# Fitting a nanobody to holo-[acyl-carrier-protein] synthase

This site on holo-[acyl-carrier-protein] synthase from Lachnospiraceae poses a problem of mixed chemistry. Its helices carry hydrophobic side chains among arginines and a glutamate, while a nearby loop offers small residues and polar backbone. A binder has to cover the greasy surface without stranding charges or hydrogen-bonding groups away from water.

Target sequence: MILGIGCDLLEIGRMERLLRRRTGLNRIFTERELSHAAGRSAVLAGDFCVKEALSKAFGTGLSAFSLPEVEVLRDPAGKPYVVLYGRARALYERLGGRRILVSISDTRELVMAQALLEG

Starting nanobody (VHH) sequence: EVQLVESGGGLVQPGGSLRLSCAASGFNFDFNYLSWVRQAPGKGLEWVATIRAIFDYIDYVDSVKGRFTISRDNAKKSLYLQMNSLRAEDTAVYYCAKLLGPYSGPDYRGQGTLVTVSS

A model of the two together, with the target as the first chain:
Amino acid sequence: MILGIGCDLLEIGRMERLLRRRTGLNRIFTERELSHAAGRSAVLAGDFCVKEALSKAFGTGLSAFSLPEVEVLRDPAGKPYVVLYGRARALYERLGGRRILVSISDTRELVMAQALLEG
Amino acid sequence: EVQLVESGGGLVQPGGSLRLSCAASGFNFDFNYLSWVRQAPGKGLEWVATIRAIFDYIDYVDSVKGRFTISRDNAKKSLYLQMNSLRAEDTAVYYCAKLLGPYSGPDYRGQGTLVTVSS
Repeated sequence: MILGIGCDLLEIGRMERLLRRRTGLNRIFTERELSHAAGRSAVLAGDFCVKEALSKAFGTGLSAFSLPEVEVLRDPAGKPYVVLYGRARALYERLGGRRILVSISDTRELVMAQALLEG
Repeated sequence: EVQLVESGGGLVQPGGSLRLSCAASGFNFDFNYLSWVRQAPGKGLEWVATIRAIFDYIDYVDSVKGRFTISRDNAKKSLYLQMNSLRAEDTAVYYCAKLLGPYSGPDYRGQGTLVTVSS
């Protein structure tokens, strides 16, 4: 059963400007996310869009959990998936979640992510 | 608990100015969409302006562009609306609001502050 769906769009240039400030990234991204991105704005923009899309699929927005509690990773084939911690995990369980599916698409200027919560 | 408390409303003559304030607590101020919305007597809610600090996102409804300025102070967790060149049609109860996305309705709003523009 589909419990929720969310999507998000982000201009990659906004992430580029955030990265140039070089402060507060640990409030948004995990060490693994930062290491995998290796400074690439489009990768981090995609990761952020997944966190946002999932918050919409939960119906709570970003106020219900800390952003690093939704960790966006890639499998060996390069497919994005999420790992949840802390309050994000608790919320997922409380909603009756069984699986989260995510997808990321981009152009030179925009990134989009979609998240689907199954129960 | 999310709290939003507006202040600064009052009676002002056409062409005058007012500055509204909103004290926010109970959520991550930087990452959320914060907005001013208003309700004229006998009318529905109208979106006025939105800010999101993390990406320096700011947008306005066309009718207030050039006259109103939304701003924030992250240290004080305060949202502001500077209203210049006020007109009778700006008369409304103004609410500080937290949104799930830039085009969604508010998931939280305050009690409102009344702005009356009349001769």

All structures and binding effects described here come from a structure prediction model, not from laboratory measurements. Numbering runs sequentially along each chain and follows no antibody scheme.

At the start, the binder's CDR2 loop sets Ile54 and Phe55 against a hydrophobic patch around target Phe48, with salt bridges nearby. CDR1 stretches from target Arg27 to target Ser63, and CDR3 reaches target Thr60. Each candidate applies swaps to the incumbent, the best design so far. Swaps always refer to the binder, and target residues are labelled as such.

## CDR2 and the helical face

If the binder is given Asp56Ser, Tyr57Leu and Lys98Gln, it is predicted to bind the target worse. In the incumbent, Asp56 forms a salt bridge with target Arg21, Tyr57 grazes target Arg14, and Lys98 in CDR3 brushes target Thr60 and Ser63. Serine cannot supply the bridge's negative charge, which is a plausible cost. The candidate cannot be placed reliably on the target, however, so its new contacts are unknown.

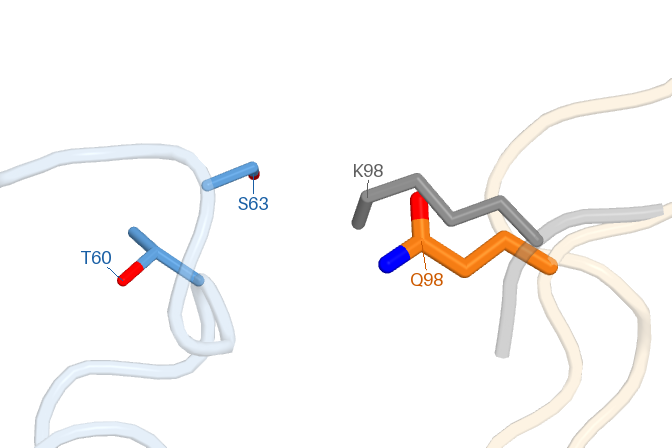
Lys98Gln is shown near target Thr60 and Ser63 with the variant laid onto the incumbent's pose, the old side chain gray, the new one orange and target residues blue. Each close-up shows one of several predicted models, with close polar atoms joined by dashes; the text goes by what most predictions agree on, which may be fewer bonds.

The variant with Ile54Val, Tyr57Glu and Leu100Met is modelled as a worse binder than the incumbent. Binder Ile54 rests against target Leu18, Ile28 and Phe48, and Leu100 against target Thr60. Valine shortens the first side chain and methionine lengthens the second, while glutamate adds charge at the rim. With no dependable structure, the loss cannot be assigned to any one swap.

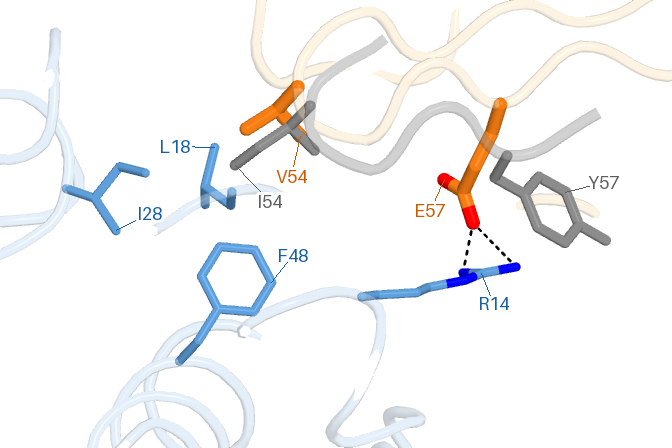
Ile54Val and Tyr57Glu are shown with target Arg14, Leu18, Ile28 and Phe48.

Here Phe31Tyr, Arg52Met and Tyr57Gln lower predicted binding. Binder Arg52 does double duty, lying against target Phe48 and pairing with target Glu52, and methionine could imitate only the packing. Tyrosine adds a hydroxyl where Phe31 in CDR1 meets target Arg27, Ile28 and Leu67. Either change might hurt, though the new arrangement is unresolved.

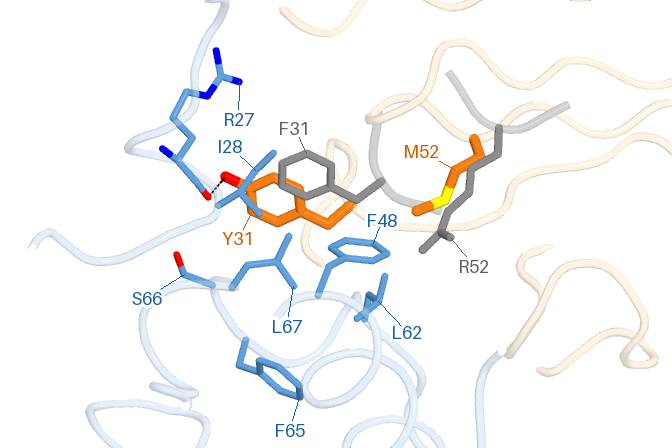
Phe31Tyr and Arg52Met appear among target residues including Arg27, Ile28, Phe48 and Leu67.

Introduce Asp56Ser and Leu100Asn and what you get is a computed decline in binding. The charge that pairs with target Arg21 is removed again, and a polar amide replaces the leucine covering target Thr60. No trustworthy pose emerges, so weaker charge pairing and packing remain inferences.

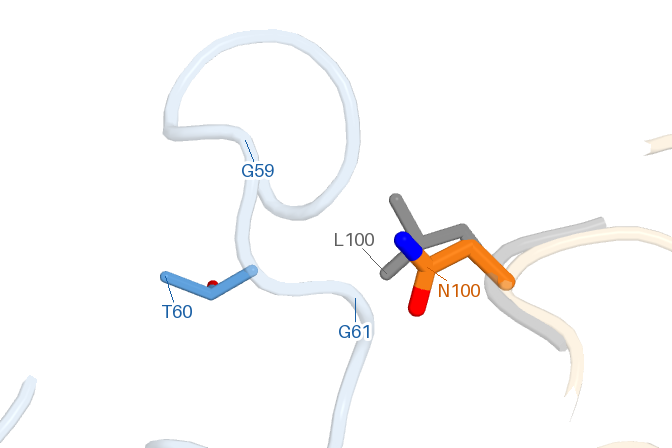
Leu100Asn is drawn beside target Gly59, Thr60 and Gly61.

Taken as a pair, Ile54Val and Phe55Trp appear to disfavor binding in the model. Binder Phe55 nestles among target Leu10, Arg14, Met15 and Phe48, with a backbone hydrogen bond to that arginine. Tryptophan may be too bulky for this space, but the candidate's placement is uncertain and valine may share the blame.

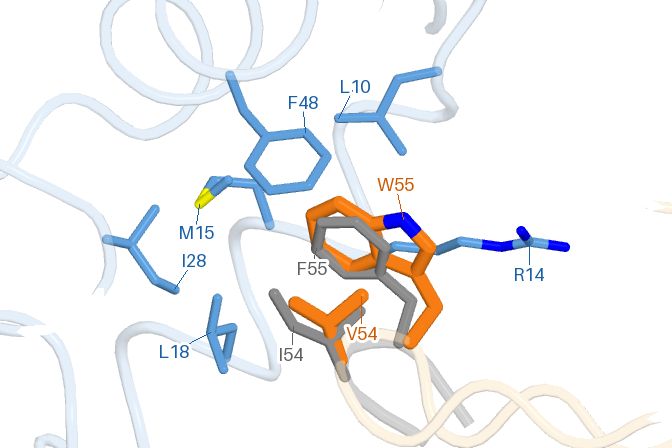
Phe55Trp and Ile54Val are shown with target Leu10, Arg14, Met15, Leu18, Ile28 and Phe48.

Given Phe27Ile, Asn28Glu and Phe55Leu, the binder is expected to hold the target less well. In CDR1, Phe27 leans on target Ser63, while Asn28 has no consistent partner. Leucine at position 55 stays hydrophobic but gives up the broad, flat ring. Shape may therefore matter in that patch, although there is no reliable geometry to confirm it.

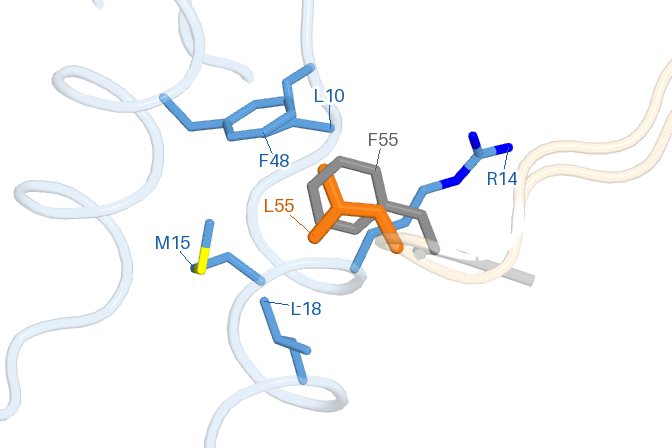
Phe55Leu is drawn with target Leu10, Arg14, Met15, Leu18 and Phe48.

## The salt bridges and the rim

The Asn28Glu and Arg52Tyr variant is predicted to be a poorer binder than the incumbent. Tyrosine could in principle pack against target Phe48, but it has no positive charge for target Glu52. Since binder Asn28 makes no lasting contact, the missing salt bridge is the more obvious suspect, though the new contacts are undetermined.

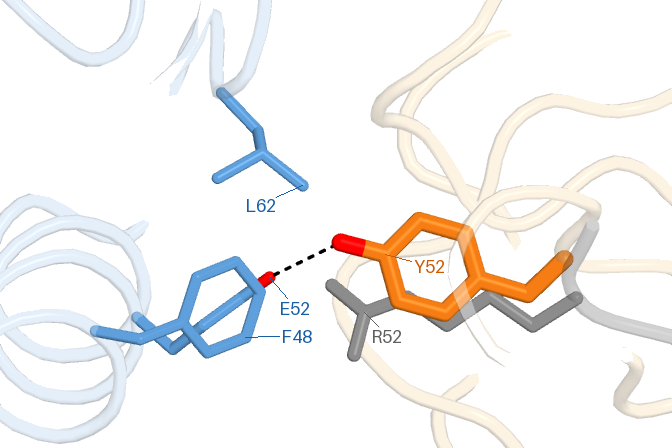
Arg52Tyr appears beside target Phe48, Glu52 and Leu62.

Here Leu100Gly and Ser104Thr, both in CDR3, lower modelled binding. Glycine removes the side chain that covers target Thr60 and makes the backbone more flexible, whereas binder Ser104 has no stable contact to lose. The model settles on no clear pose, but position 100 plausibly needs some bulk.

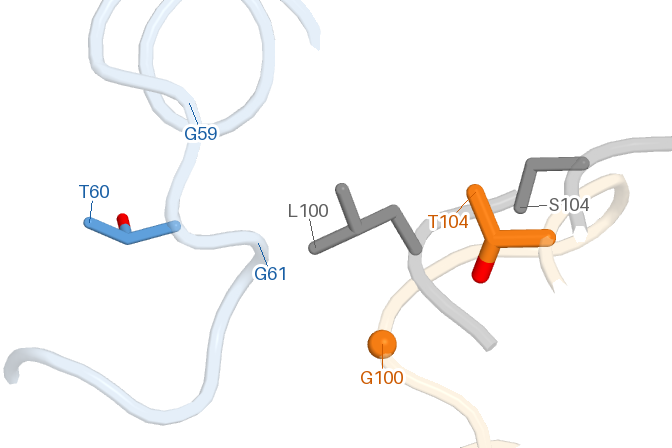
Leu100Gly and Ser104Thr are shown with target Gly59, Thr60 and Gly61.

Introduce Asn28Thr, Arg52Glu and Asp56Glu and predicted binding declines. Binder position 52 now carries the same charge as its former partner, target Glu52, so attraction could become repulsion. Position 56 stays acidic, but its longer reach may suit target Arg21 differently. Neither idea can be checked against so uncertain a complex.

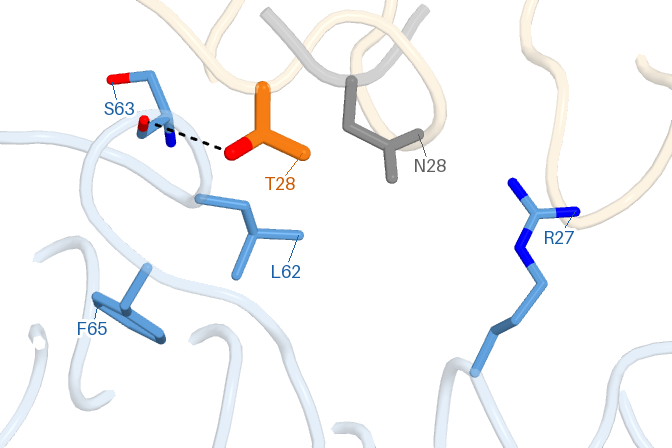
Asn28Thr is drawn near target Arg27, Leu62, Ser63 and Phe65.

Taken together, Phe31Val and Arg52Lys appear to disfavor computed binding. Valine offers less surface than phenylalanine to target Arg27, Ile28 and Leu67. Lysine keeps a positive charge for target Glu52 but lacks arginine's flat guanidinium group, which may suit target Phe48. No convincing pose is available to separate these explanations.

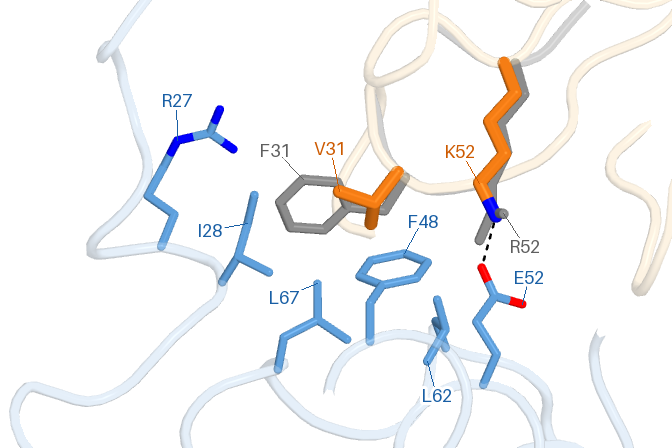
Phe31Val and Arg52Lys appear with target Arg27, Ile28, Phe48, Glu52, Leu62 and Leu67.

If the binder receives Asp30Glu and Ile54Met, the prediction is weaker binding. Binder Asp30 forms a salt bridge with target Arg27, and glutamate preserves that charge. Methionine puts a longer, more flexible chain where isoleucine fits against target Leu18, Ile28 and Phe48. It may fit poorly, but its contacts cannot be read. The starting design remains the incumbent.

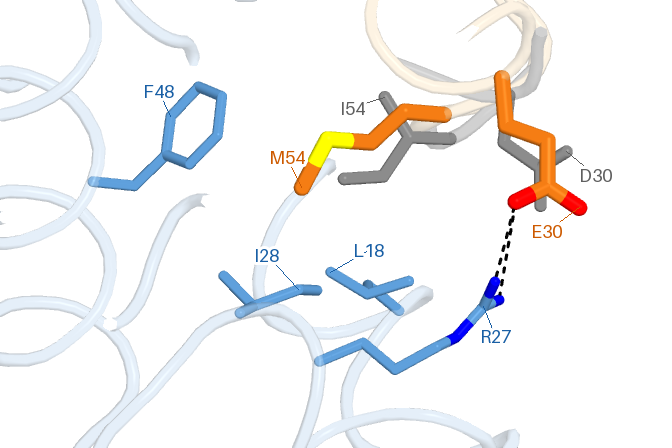
Ile54Met and Asp30Glu are shown with target Leu18, Arg27, Ile28 and Phe48.

The Asp30Glu and Asn32Ile variant is modelled as a better binder than the incumbent. Glu30 keeps the bridge to target Arg27, and Ile32 packs against target Leu62 and Ser63, which asparagine only skimmed. Elsewhere, binder Phe27 gains contact with target Arg87 and binder Phe55 with target Leu18, while Ile54 loses its backbone hydrogen bond to target Arg21. Hydrophobic cover at position 32 is an attractive explanation, though it is not isolated. Both swaps are carried forward.

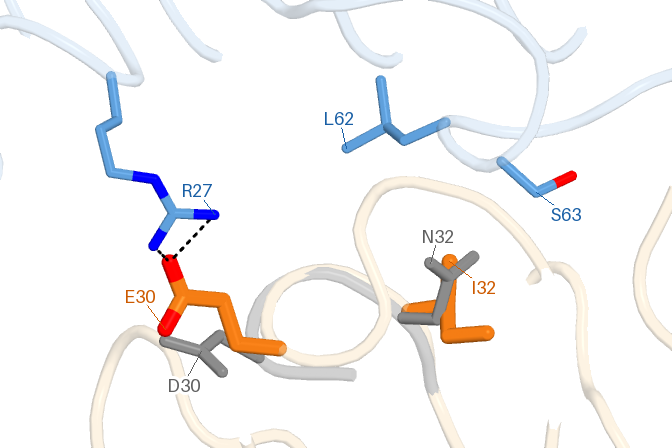
Asn32Ile and Asp30Glu are drawn with target Arg27, Leu62 and Ser63.

Here Phe27Ser, Phe31Glu and Lys98Gln lower predicted binding sharply. Serine removes the ring lying against target Arg87, and glutamate brings charge to a position that faces hydrophobic target Ile28 and Leu67. In this incumbent, Lys98 also hydrogen-bonds to the backbone of target Thr60. Several contacts are thus at risk together, and the model finds no credible placement.

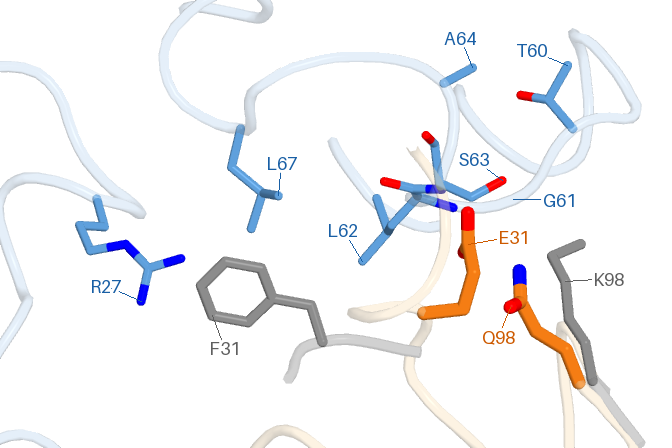
Phe31Glu and Lys98Gln are laid onto the incumbent's pose near target Arg27, Thr60 through Ala64, and Leu67.

Introduce Glu30Lys and Phe55Ile and the result is a steep decline in computed binding. Lysine puts a positive charge where an acid paired with target Arg27. Isoleucine replaces the ring that spans target Leu10, Arg14, Met15, Leu18 and Phe48. Repulsion and poorer filling are reasonable inferences, although the new interface is undefined.

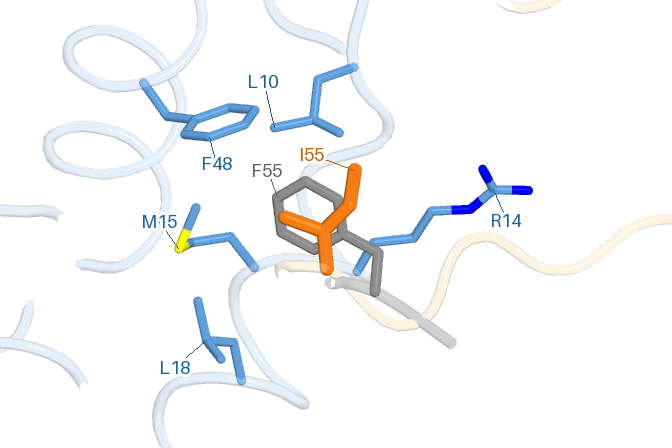
Phe55Ile appears among target Leu10, Arg14, Met15, Leu18 and Phe48.

## CDR3 and CDR1 along the target loop

Taken as a set, Ile54Val, Leu100Met and Gly105Pro appear to favor binding in the model. Leu100 only grazes the target in this incumbent, whereas Met100 lies along target Gly59, Thr60 and Gly61, where a flexible chain may follow the exposed backbone. Val54 keeps contact with target Leu18, gives up target Phe48 and restores the backbone hydrogen bond to target Arg21. Pro105 has no regular partner, though it might stiffen CDR3.

All three swaps are carried forward. Ile54Val and Leu100Met lost earlier alongside Tyr57Glu, which shows why a losing combination cannot condemn each of its members.

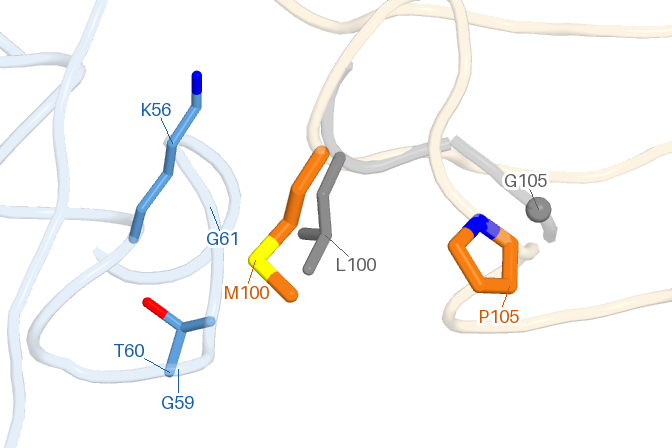
Leu100Met and Gly105Pro are shown with target Lys56, Gly59, Thr60 and Gly61.

If the binder is given Asn28Leu, Phe31Leu and Lys98Asn, it is expected to bind far worse. Binder Asn28 now hydrogen-bonds to the backbone of target Leu62 and Phe65, which a leucine side chain cannot do. Position 31 loses its ring against target Ile28 and Leu67, and Asn98 may be too short to reach the backbone of target Thr60. Without a reliable pose, these possible costs stay entangled.

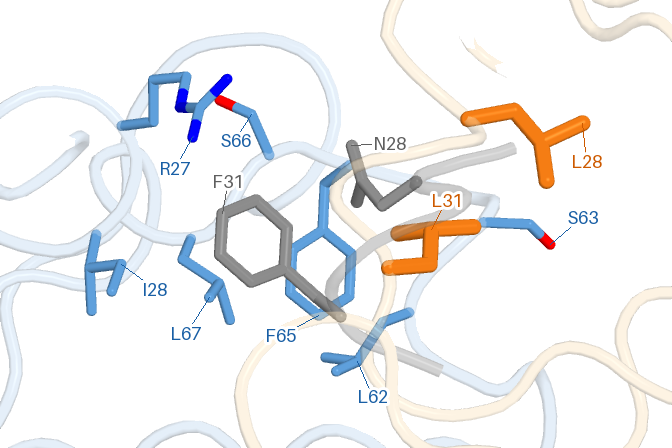
Phe31Leu and Asn28Leu appear among target residues including Ile28, Leu62, Phe65 and Leu67.

The variant with Phe31Trp, Asp56Gln and Met100Ser is predicted to be a much worse binder than the incumbent. Tryptophan may crowd target Ile28 and Leu67, glutamine cannot form a salt bridge with target Arg21, and serine offers little cover for target Gly59 through Gly61. These readings rest on the incumbent's contacts, since the candidate's are unclear.

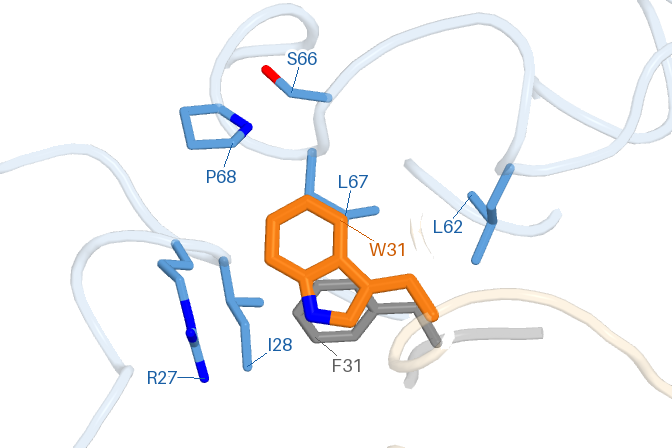
Phe31Trp is drawn with target Arg27, Ile28, Leu62, Ser66, Leu67 and Pro68.

Here Gly26Thr, Phe27Leu and Leu99Lys raise predicted binding. In this incumbent Phe27 rests only on target Ser63, while Leu27 reaches target Ser63, Phe65 and Arg87, suggesting that the smaller, branched chain sits more snugly. Thr26 merely brushes target Ser63, as glycine did, and position 99 makes no persistent contact before or after, so contacts explain no contribution from either. All three swaps are kept.

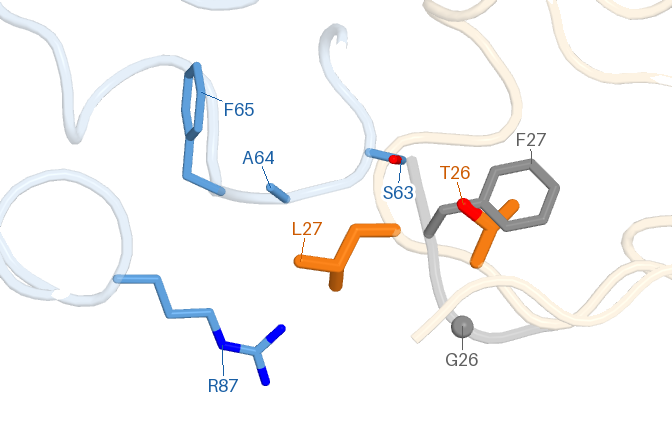
Phe27Leu and Gly26Thr are shown with target Ser63, Ala64, Phe65 and Arg87.

## The interface as a whole

This last candidate is the best overall, carrying Gly26Thr, Phe27Leu, Asp30Glu, Asn32Ile, Ile54Val, Leu99Lys, Leu100Met and Gly105Pro. It is predicted to bind far better than the start, with moderate confidence in its modelled interface.

Final sequence: EVQLVESGGGLVQPGGSLRLSCAASTLNFEFIYLSWVRQAPGKGLEWVATIRAVFDYIDYVDSVKGRFTISRDNAKKSLYLQMNSLRAEDTAVYYCAKKMGPYSPPDYRGQGTLVTVSS

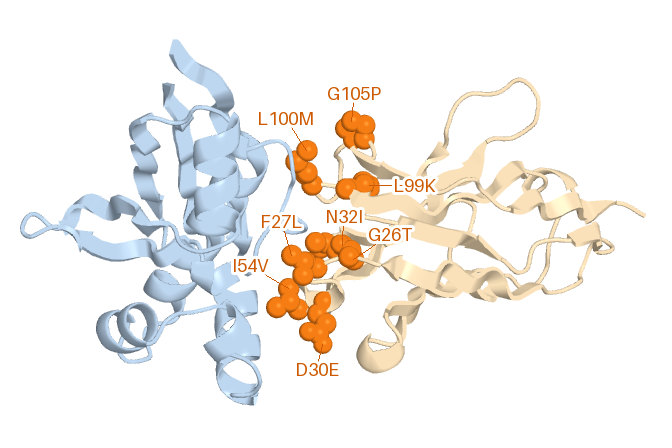
The whole final complex is shown with the target pale blue, the binder pale orange and side chains that differ from the start as orange spheres.

The predictions favor hydrophobic side chains of well-matched size, bordered by complementary charges. On the helical face, that means binder Phe55 in the patch around target Met15 and Phe48, binder Phe31 against target Ile28 and Leu67, and a compact branched residue at position 54 beside target Leu18. Around them, acids at binder positions 30 and 56 pair with target Arg27 and Arg21, and binder Arg52 pairs with target Glu52.

Along the target loop, the predictions favor aliphatic cover from binder Leu27, Ile32 and Met100, with Asn28 and Lys98 hydrogen-bonding to the target backbone. They argue against resizing the rings at binder positions 31 and 55, neutralizing or reversing the salt-bridge charges, and putting a tiny or polar residue at position 100. Because every candidate combines swaps, these preferences are best supported as a set.